# Fitting a nanobody to sigma-70 region 4

How does a binder grip a surface where greasy side chains lie among charged ones? Region 4 of sigma-70 from Anaerotignum poses this problem with a mostly helical site, in which leucines and isoleucines sit beside lysines, arginines and acids. Any side chain placed there has to suit both the space and its neighbours.

The target sequence is: MTLEELREAQKISRDIIKLLDEKDKAEAAGDLAEVERLYHDMRICNYKLRTIKAAIDRIPDLRIRTAAICRYLLDMSWRDVAQHLGQEETPDGIRAALERHIRKCGGMYDE

The starting nanobody is: QVQLVESGGGSVQAGGSLRLSCAASGSTYSIRSMGWFRQAPGKEREGVAALATWIELTYYADSVKGRFTVSLDNAKNTVYLQMNSLKPEDTALYYCAASTKYTYDFLNPKEYDYWGQGTQVTVSA

Here is the predicted structure of the unmutated complex.
Amino acid sequence: MTLEELREAQKISRDIIKLLDEKDKAEAAGDLAEVERLYHDMRICNYKLRTIKAAIDRIPDLRIRTAAICRYLLDMSWRDVAQHLGQEETPDGIRAALERHIRKCGGMYDE
Amino acid sequence: QVQLVESGGGSVQAGGSLRLSCAASGSTYSIRSMGWFRQAPGKEREGVAALATWIELTYYADSVKGRFTVSLDNAKNTVYLQMNSLKPEDTALYYCAASTKYTYDFLNPKEYDYWGQGTQVTVSA
């Protein structure tokens, strides 16, 4: 698993958020066929994420694993990631720790 | 508006299994997460397992990880909690909950707007 793969996963997560916004509009308009179509498109995007989700789940360090989920799958800012982890976390601190871990262990969790 | 109906609770001996079901109805397309929570007498309600439906992620409390599995059947709008290797400390009233908002804290009861009535799970030694 590489930082490039994580950033690509984040782009897909942003696409899901856009689809969700479109679904909210379709639902408000009462267009249930469009809602079902958008839900189907969201499932396709989530299928693309299956390999990276498995790789993230194999990260043994809970702090690093949680940060990866929040940043790259939930599309949280580094500030919000640090706040979620609590206590003495800083945005730059958690970002650096995660990136160091990924570079050190690149590809290790792809199996 | 979302309505939730739990079922599948009961009594079982330690080491046994139960499967809880939660059927959702109403504005089910607006649901962004669903979760299972539990409350034992004299304790605060705690998160057990949750599923972020929009991103298809599952979350588990440390005390149940490896033993419990949350899943969703979209065709039936039903979330399940498969509970294996049950222990007496799993005894509680189990609630299904749903949120229509984004949340980062999927096991926090305060993030959920819609709740079922609960189903009792009792695990005897």

All structures and binding outcomes here are computed, and none has been checked by experiment. Numbering runs sequentially along each chain and follows no antibody scheme. Each mutant carries one change to the nanobody and is compared with the running best, initially the starting design.

## CDR2 and the CDR3 edge

What does p.Glu56Asn do in CDR2? It is predicted to weaken binding. Glu56 rests against target Asn46, and its backbone hydrogen-bonds to target Lys53. Asparagine only grazes them, and that loosening may account for the result.

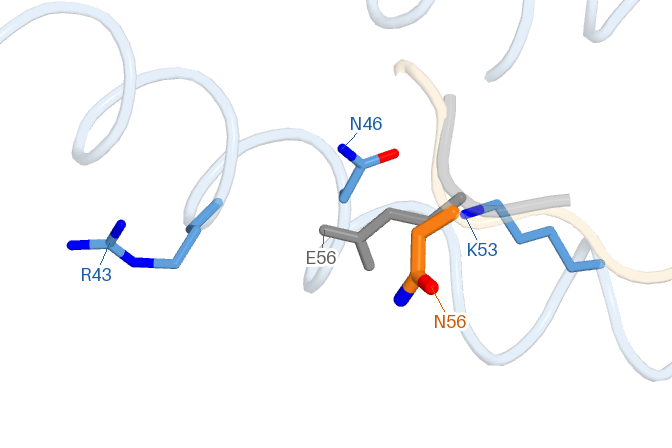
The p.Glu56Asn change near target Arg43, Asn46 and Lys53, with the old side chain gray, the new one orange and target residues blue. Throughout, dashed lines are the polar contacts of just the one model drawn; a bond that most other predictions lack is treated as absent in the text.

How does a smaller ring fare, with p.Trp54Phe in CDR2? This mutant is predicted to bind more weakly. Tryptophan spans a hydrophobic patch formed by target Ile16, Ile17, Leu20 and Leu74. Phenylalanine keeps the backbone hydrogen bond to target Asn46 but covers only Leu20, which suggests that breadth matters.

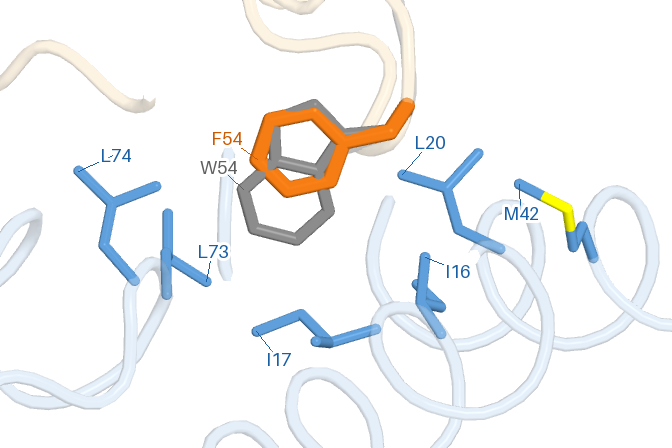
The p.Trp54Phe change among target Ile16, Ile17, Leu20 and Leu74.

And a larger ring in CDR3, with p.Tyr104Trp? Predicted binding is about the same. Either ring lies against target Met76, so the added bulk finds no new partner.

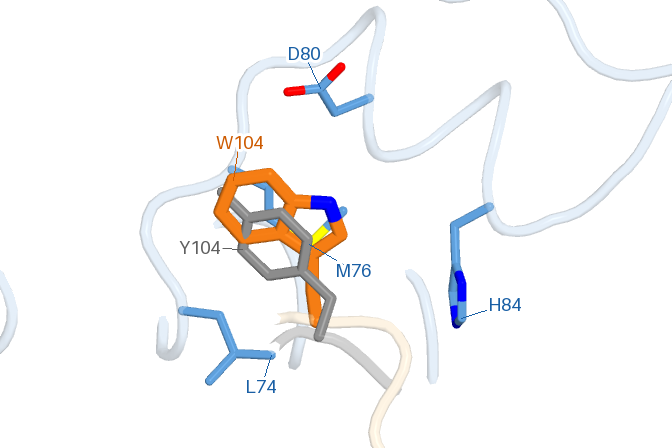
The p.Tyr104Trp change near target Leu74, Met76 and His84.

What follows from removing a CDR2 side chain with p.Leu57Gly? Binding is predicted to weaken greatly. Leucine meets target Lys53 and Leu73, whereas glycine merely brushes Lys53. New contacts elsewhere, including a salt bridge from nanobody Asp62 to target Arg65, apparently cannot offset the lost packing or a floppier loop.

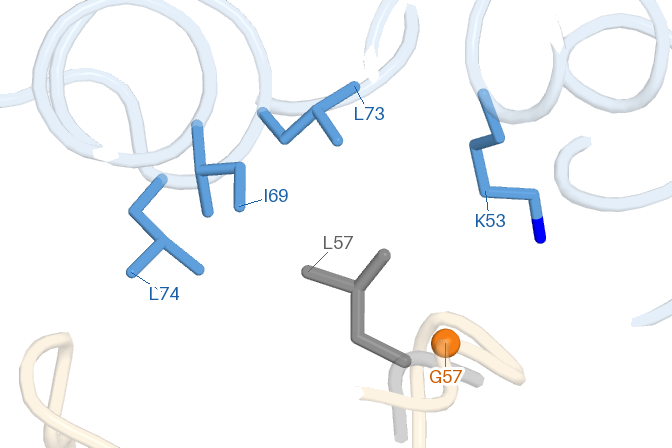
The p.Leu57Gly change near target Lys53, Ile69, Leu73 and Leu74.

What about p.Tyr59Leu, further along CDR2? It is predicted to strengthen binding and joins the running best. Tyrosine only skims target Ile69 and Leu74, and leucine only skims Ile69, so the contacts leave the gain unexplained.

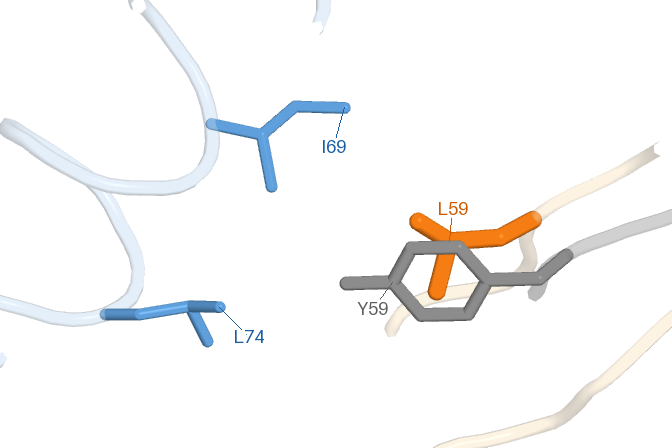
The p.Tyr59Leu change beside target Ile69 and Leu74.

How does CDR2 respond to p.Leu57Tyr? The mutant is predicted to bind much more weakly. In the running best, Leu57 lightly touches target Ile69, Leu73 and Leu74. Tyrosine presses on Ile69 and Leu73 and hydrogen-bonds to target Asp57. However, nanobody Lys65 loses its salt bridge to that aspartate, and nanobody Trp54 leaves target Ile17. The ring may make its contacts at its neighbours' expense.

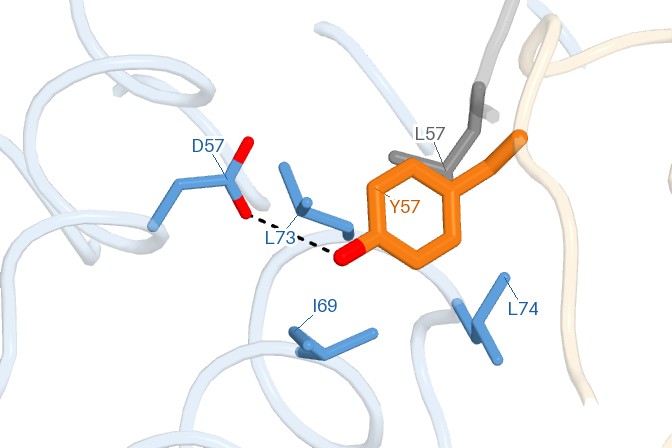
The p.Leu57Tyr change near target Asp57, Ile69, Leu73 and Leu74.

## CDR1 and CDR3

What happens in CDR1 with p.Tyr29Ser? Predicted binding hardly moves. Tyrosine lies against target Tyr39 and makes backbone hydrogen bonds to it and to target Lys23. Serine instead hydrogen-bonds to target Glu27, while nanobody Ile55 gains contact with target Leu49. The exchange seems roughly even.

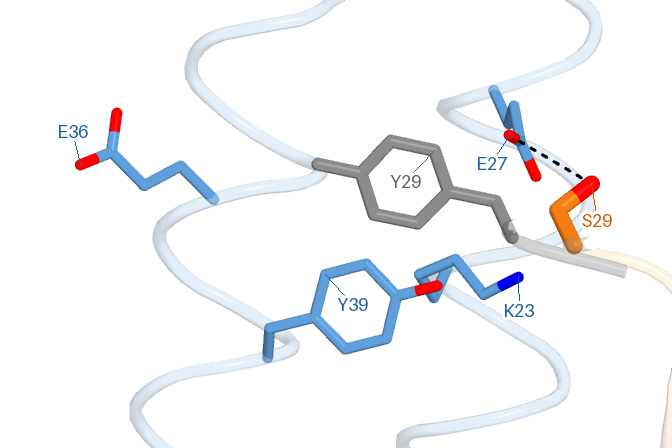
The p.Tyr29Ser change near target Lys23, Glu27 and Tyr39.

How does proline fare in CDR3, as p.Tyr104Pro? This mutant is predicted to bind more tightly and becomes the running best. Tyrosine touches target Leu74 and Met76, while proline touches Met76 and His84. Proline also restricts the backbone, so it may hold the loop in a useful shape, as the earlier tryptophan would not.

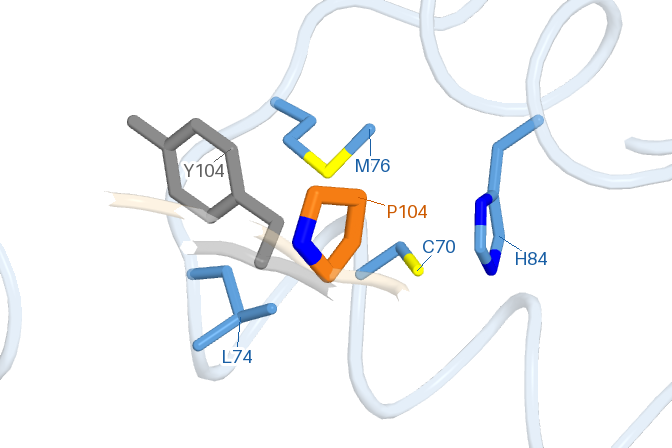
The p.Tyr104Pro change near target Cys70, Leu74, Met76 and His84.

What does p.Phe106Trp bring to the same loop? Weaker binding is predicted. Tryptophan keeps phenylalanine's contact with target Leu74 and adds Ile69, and nanobody Leu57 also gains packing. Yet nanobody Arg32 now lies near target Lys23, a repulsive pairing that may contribute to the loss.

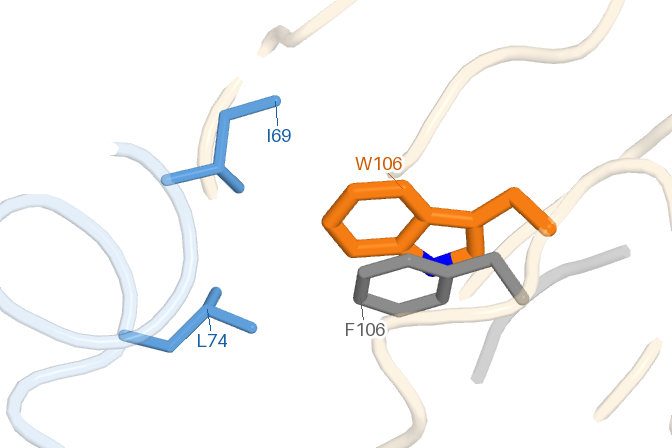
The p.Phe106Trp change beside target Ile69 and Leu74.

## CDR2 along the target helices

What comes of shortening the acid with p.Glu56Asp? Binding is predicted to stay much as it was. Aspartate preserves both the contact with target Asn46 and the backbone hydrogen bond to target Lys53, so glutamate's extra length seems dispensable.

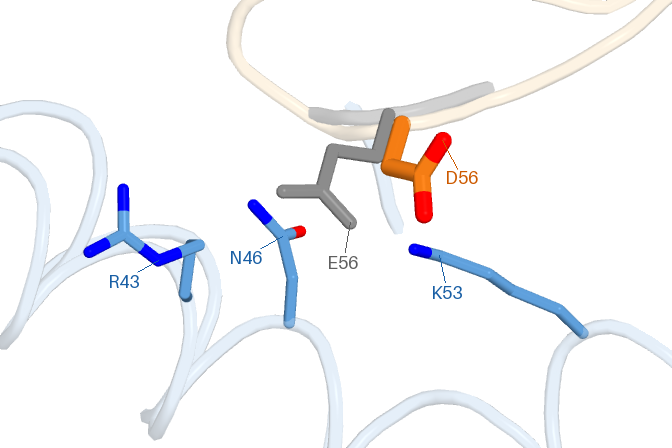
The p.Glu56Asp change near target Arg43, Asn46 and Lys53.

Next door, what does p.Ile55Trp do? It is predicted to weaken binding sharply. Isoleucine sits against target Ser13 and Ile16. Tryptophan spreads over Ile16, Ile17, Leu20 and Leu74 and adds hydrogen bonds to Ser13 and the Leu73 backbone. Meanwhile, nanobody Trp54 gives up target Ile17 and Leu74 for Tyr39 and Met42. The two rings appear to compete for one patch.

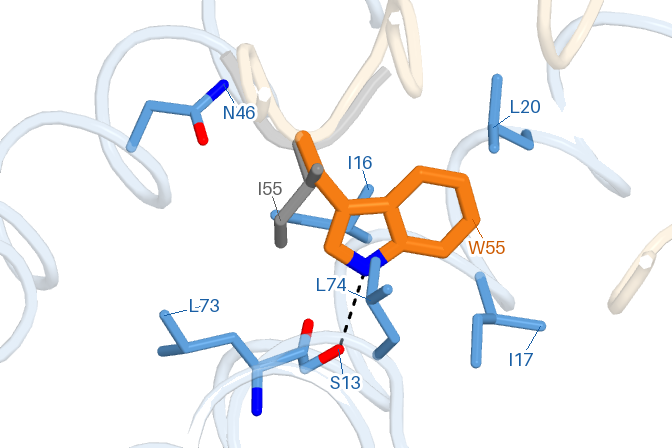
The p.Ile55Trp change among target Ser13, Ile16, Ile17, Leu20 and Leu74.

And a small polar side chain there, with p.Ile55Asn? The mutant is predicted to bind far more weakly. Asparagine keeps the backbone hydrogen bond to target Lys53 but loses Ser13 and Ile16. Nanobody Glu56 also lets go of target Lys53, and nanobody Phe106 of target Leu74, although Pro104 gains contacts. Isoleucine's nonpolar packing probably helps seat the loop.

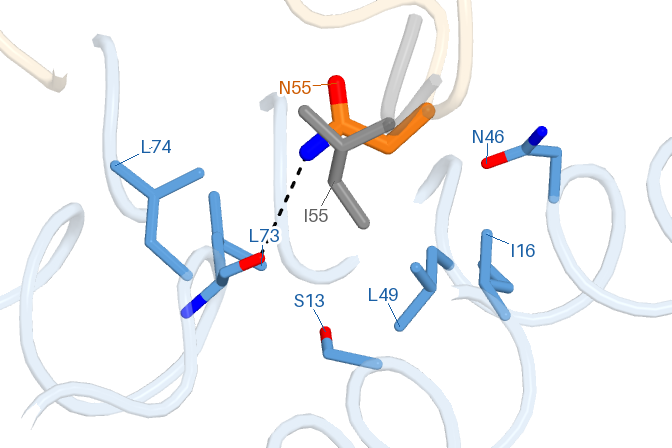
The p.Ile55Asn change near target Ser13, Ile16, Asn46 and Leu49.

## CDR3 and the neighbouring CDR1

How is p.Asp105Trp received in CDR3? A large drop in binding is predicted. Both side chains touch target His84, so the local contacts explain little. Elsewhere, nanobody Tyr29 leaves target Glu27 and nanobody Arg32 approaches the like-charged target Lys23, suggesting that the bulky ring shifts the fit.

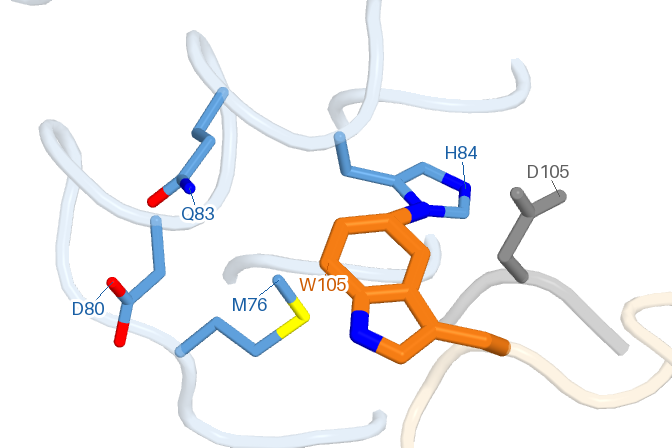
The p.Asp105Trp change near target Met76, Asp80, Gln83 and His84.

What about a positive charge in CDR3, with p.Tyr102Arg? Binding is predicted to strengthen, and the change is carried forward in the running best. Tyrosine contacts target Leu20, while arginine reaches Ile17 as well. Its long hydrocarbon stem plausibly suits this patch. Target Asp21 is nearby, but no salt bridge to it appears.

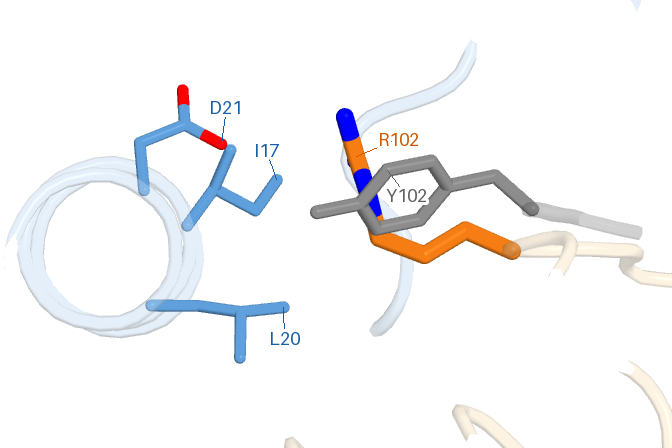
The p.Tyr102Arg change beside target Ile17, Leu20 and Asp21.

What if CDR1 gives up a charge, through p.Arg32Met? Predicted binding is essentially unchanged. Methionine keeps arginine's contact with target Leu20 but loses the salt bridge to target Asp24, while nanobody Ser30 gains a hydrogen bond to target Glu27. The bridge seems replaceable.

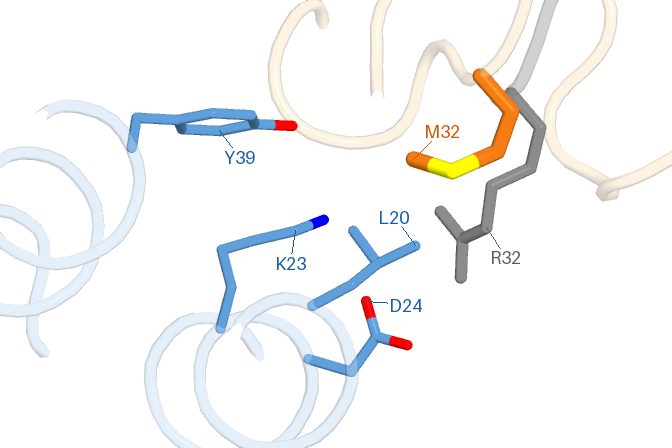
The p.Arg32Met change near target Leu20, Lys23 and Asp24.

## Across CDR2 and CDR1

How does a nonpolar residue fare in CDR2, with p.Glu56Leu? The mutant is predicted to bind about as well. Leucine retains the contact with target Asn46 and the backbone bond to target Lys53, and nanobody Ile55 picks up target Leu49. Charge therefore seems unnecessary here, though why asparagine loosened these contacts is unclear.

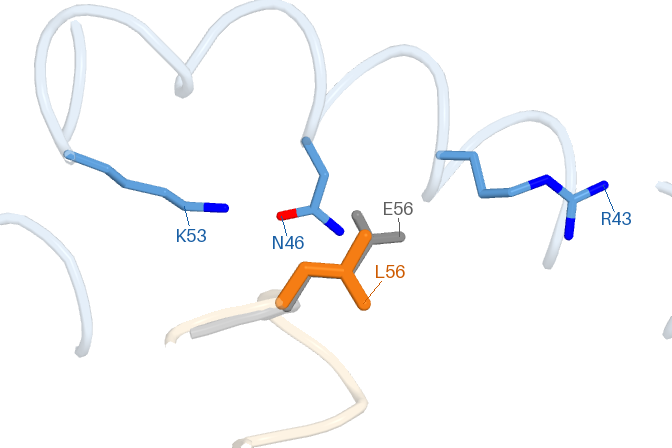
The p.Glu56Leu change near target Arg43, Asn46 and Lys53.

What does a longer amide do, as p.Ile55Gln? It is predicted to weaken binding. Glutamine keeps the backbone bond to target Lys53 but loses Ile16. Nanobody Trp54 also slides from target Ile16, Ile17 and Leu74 toward Lys23 and Tyr39, again suggesting that isoleucine helps position its neighbours.

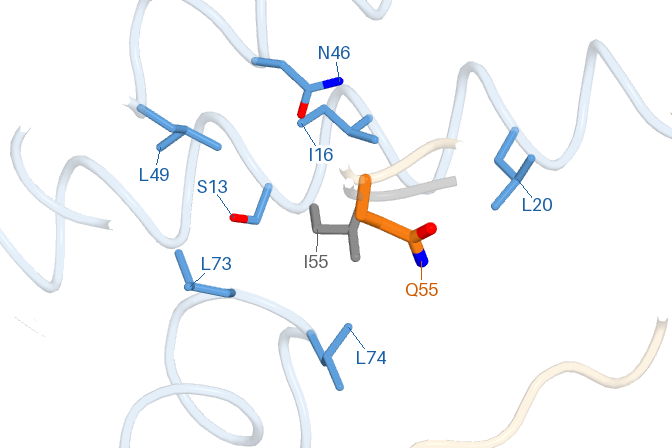
The p.Ile55Gln change near target Ser13, Ile16, Leu20 and Leu74.

What results from swapping a ring for a flexible chain, with p.Trp54Met? Much weaker binding is predicted. Methionine holds target Ile17, Leu20 and the backbone bond to Asn46, but misses Ile16 and Leu74. Nanobody Ile55 and Leu57 gain contacts around target Leu73, yet apparently cannot replace the broad ring.

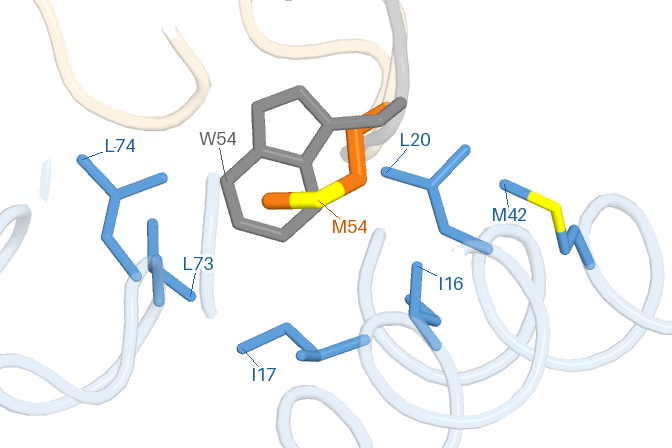
The p.Trp54Met change among target Ile16, Ile17, Leu20 and Leu74.

And an acid in CDR1, with p.Tyr29Glu? Binding is predicted to remain about level. Tyrosine now only grazes target Lys23 and Glu27. Glutamate settles against Glu27, while nanobody Trp54 loses target Ile16. As with serine, this position seems to tolerate very different chemistry.

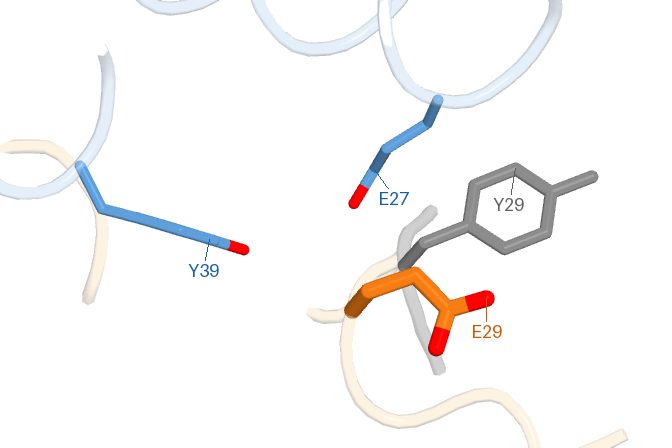
The p.Tyr29Glu change near target Glu27 and Tyr39.

## What this target wants

The best design overall combines p.Tyr59Leu, p.Tyr104Pro and p.Tyr102Arg. It is predicted to bind far more tightly than the starting nanobody, and its interface is modelled with confidence.

Its sequence is: QVQLVESGGGSVQAGGSLRLSCAASGSTYSIRSMGWFRQAPGKEREGVAALATWIELTLYADSVKGRFTVSLDNAKNTVYLQMNSLKPEDTALYYCAASTKRTPDFLNPKEYDYWGQGTQVTVSA

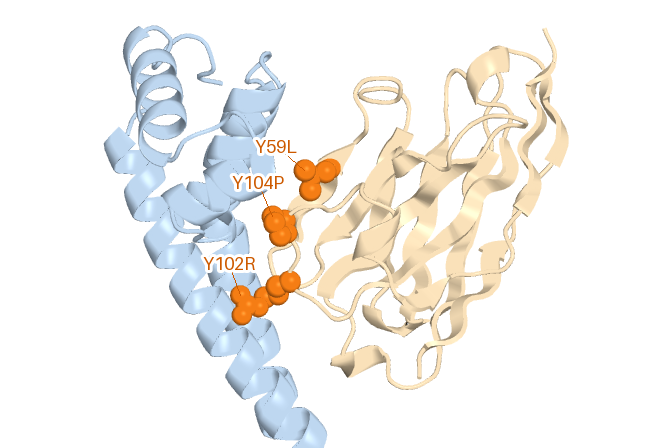
The whole final complex, with the target pale blue, the nanobody pale orange and the side chains that differ from the start as orange spheres.

The predictions favor a hydrophobic core in CDR2. The broad ring of nanobody Trp54 covers target Ile16, Ile17, Leu20 and Leu74, and compact, nonpolar Ile55 supports it. The backbone of this loop hydrogen-bonds to target Asn46 and Lys53. Leucine is the preferred residue among those tried at nanobody positions 57 and 59.

In CDR3, they favor the long side chain of Arg102 over target Ile17 and Leu20, rigid Pro104 against Met76 and His84, small Asp105 at His84, and Phe106 on Leu74. Nanobody positions 29, 32 and 56 are more forgiving, accepting charged or uncharged residues.

The predictions argue against shrinking nanobody Trp54, putting an amide at 55 or asparagine at 56, and stripping 57 to glycine. They also discourage larger rings at 55, 57, 105 and 106, where added bulk tends to disturb the arrangement around it even when it makes new contacts.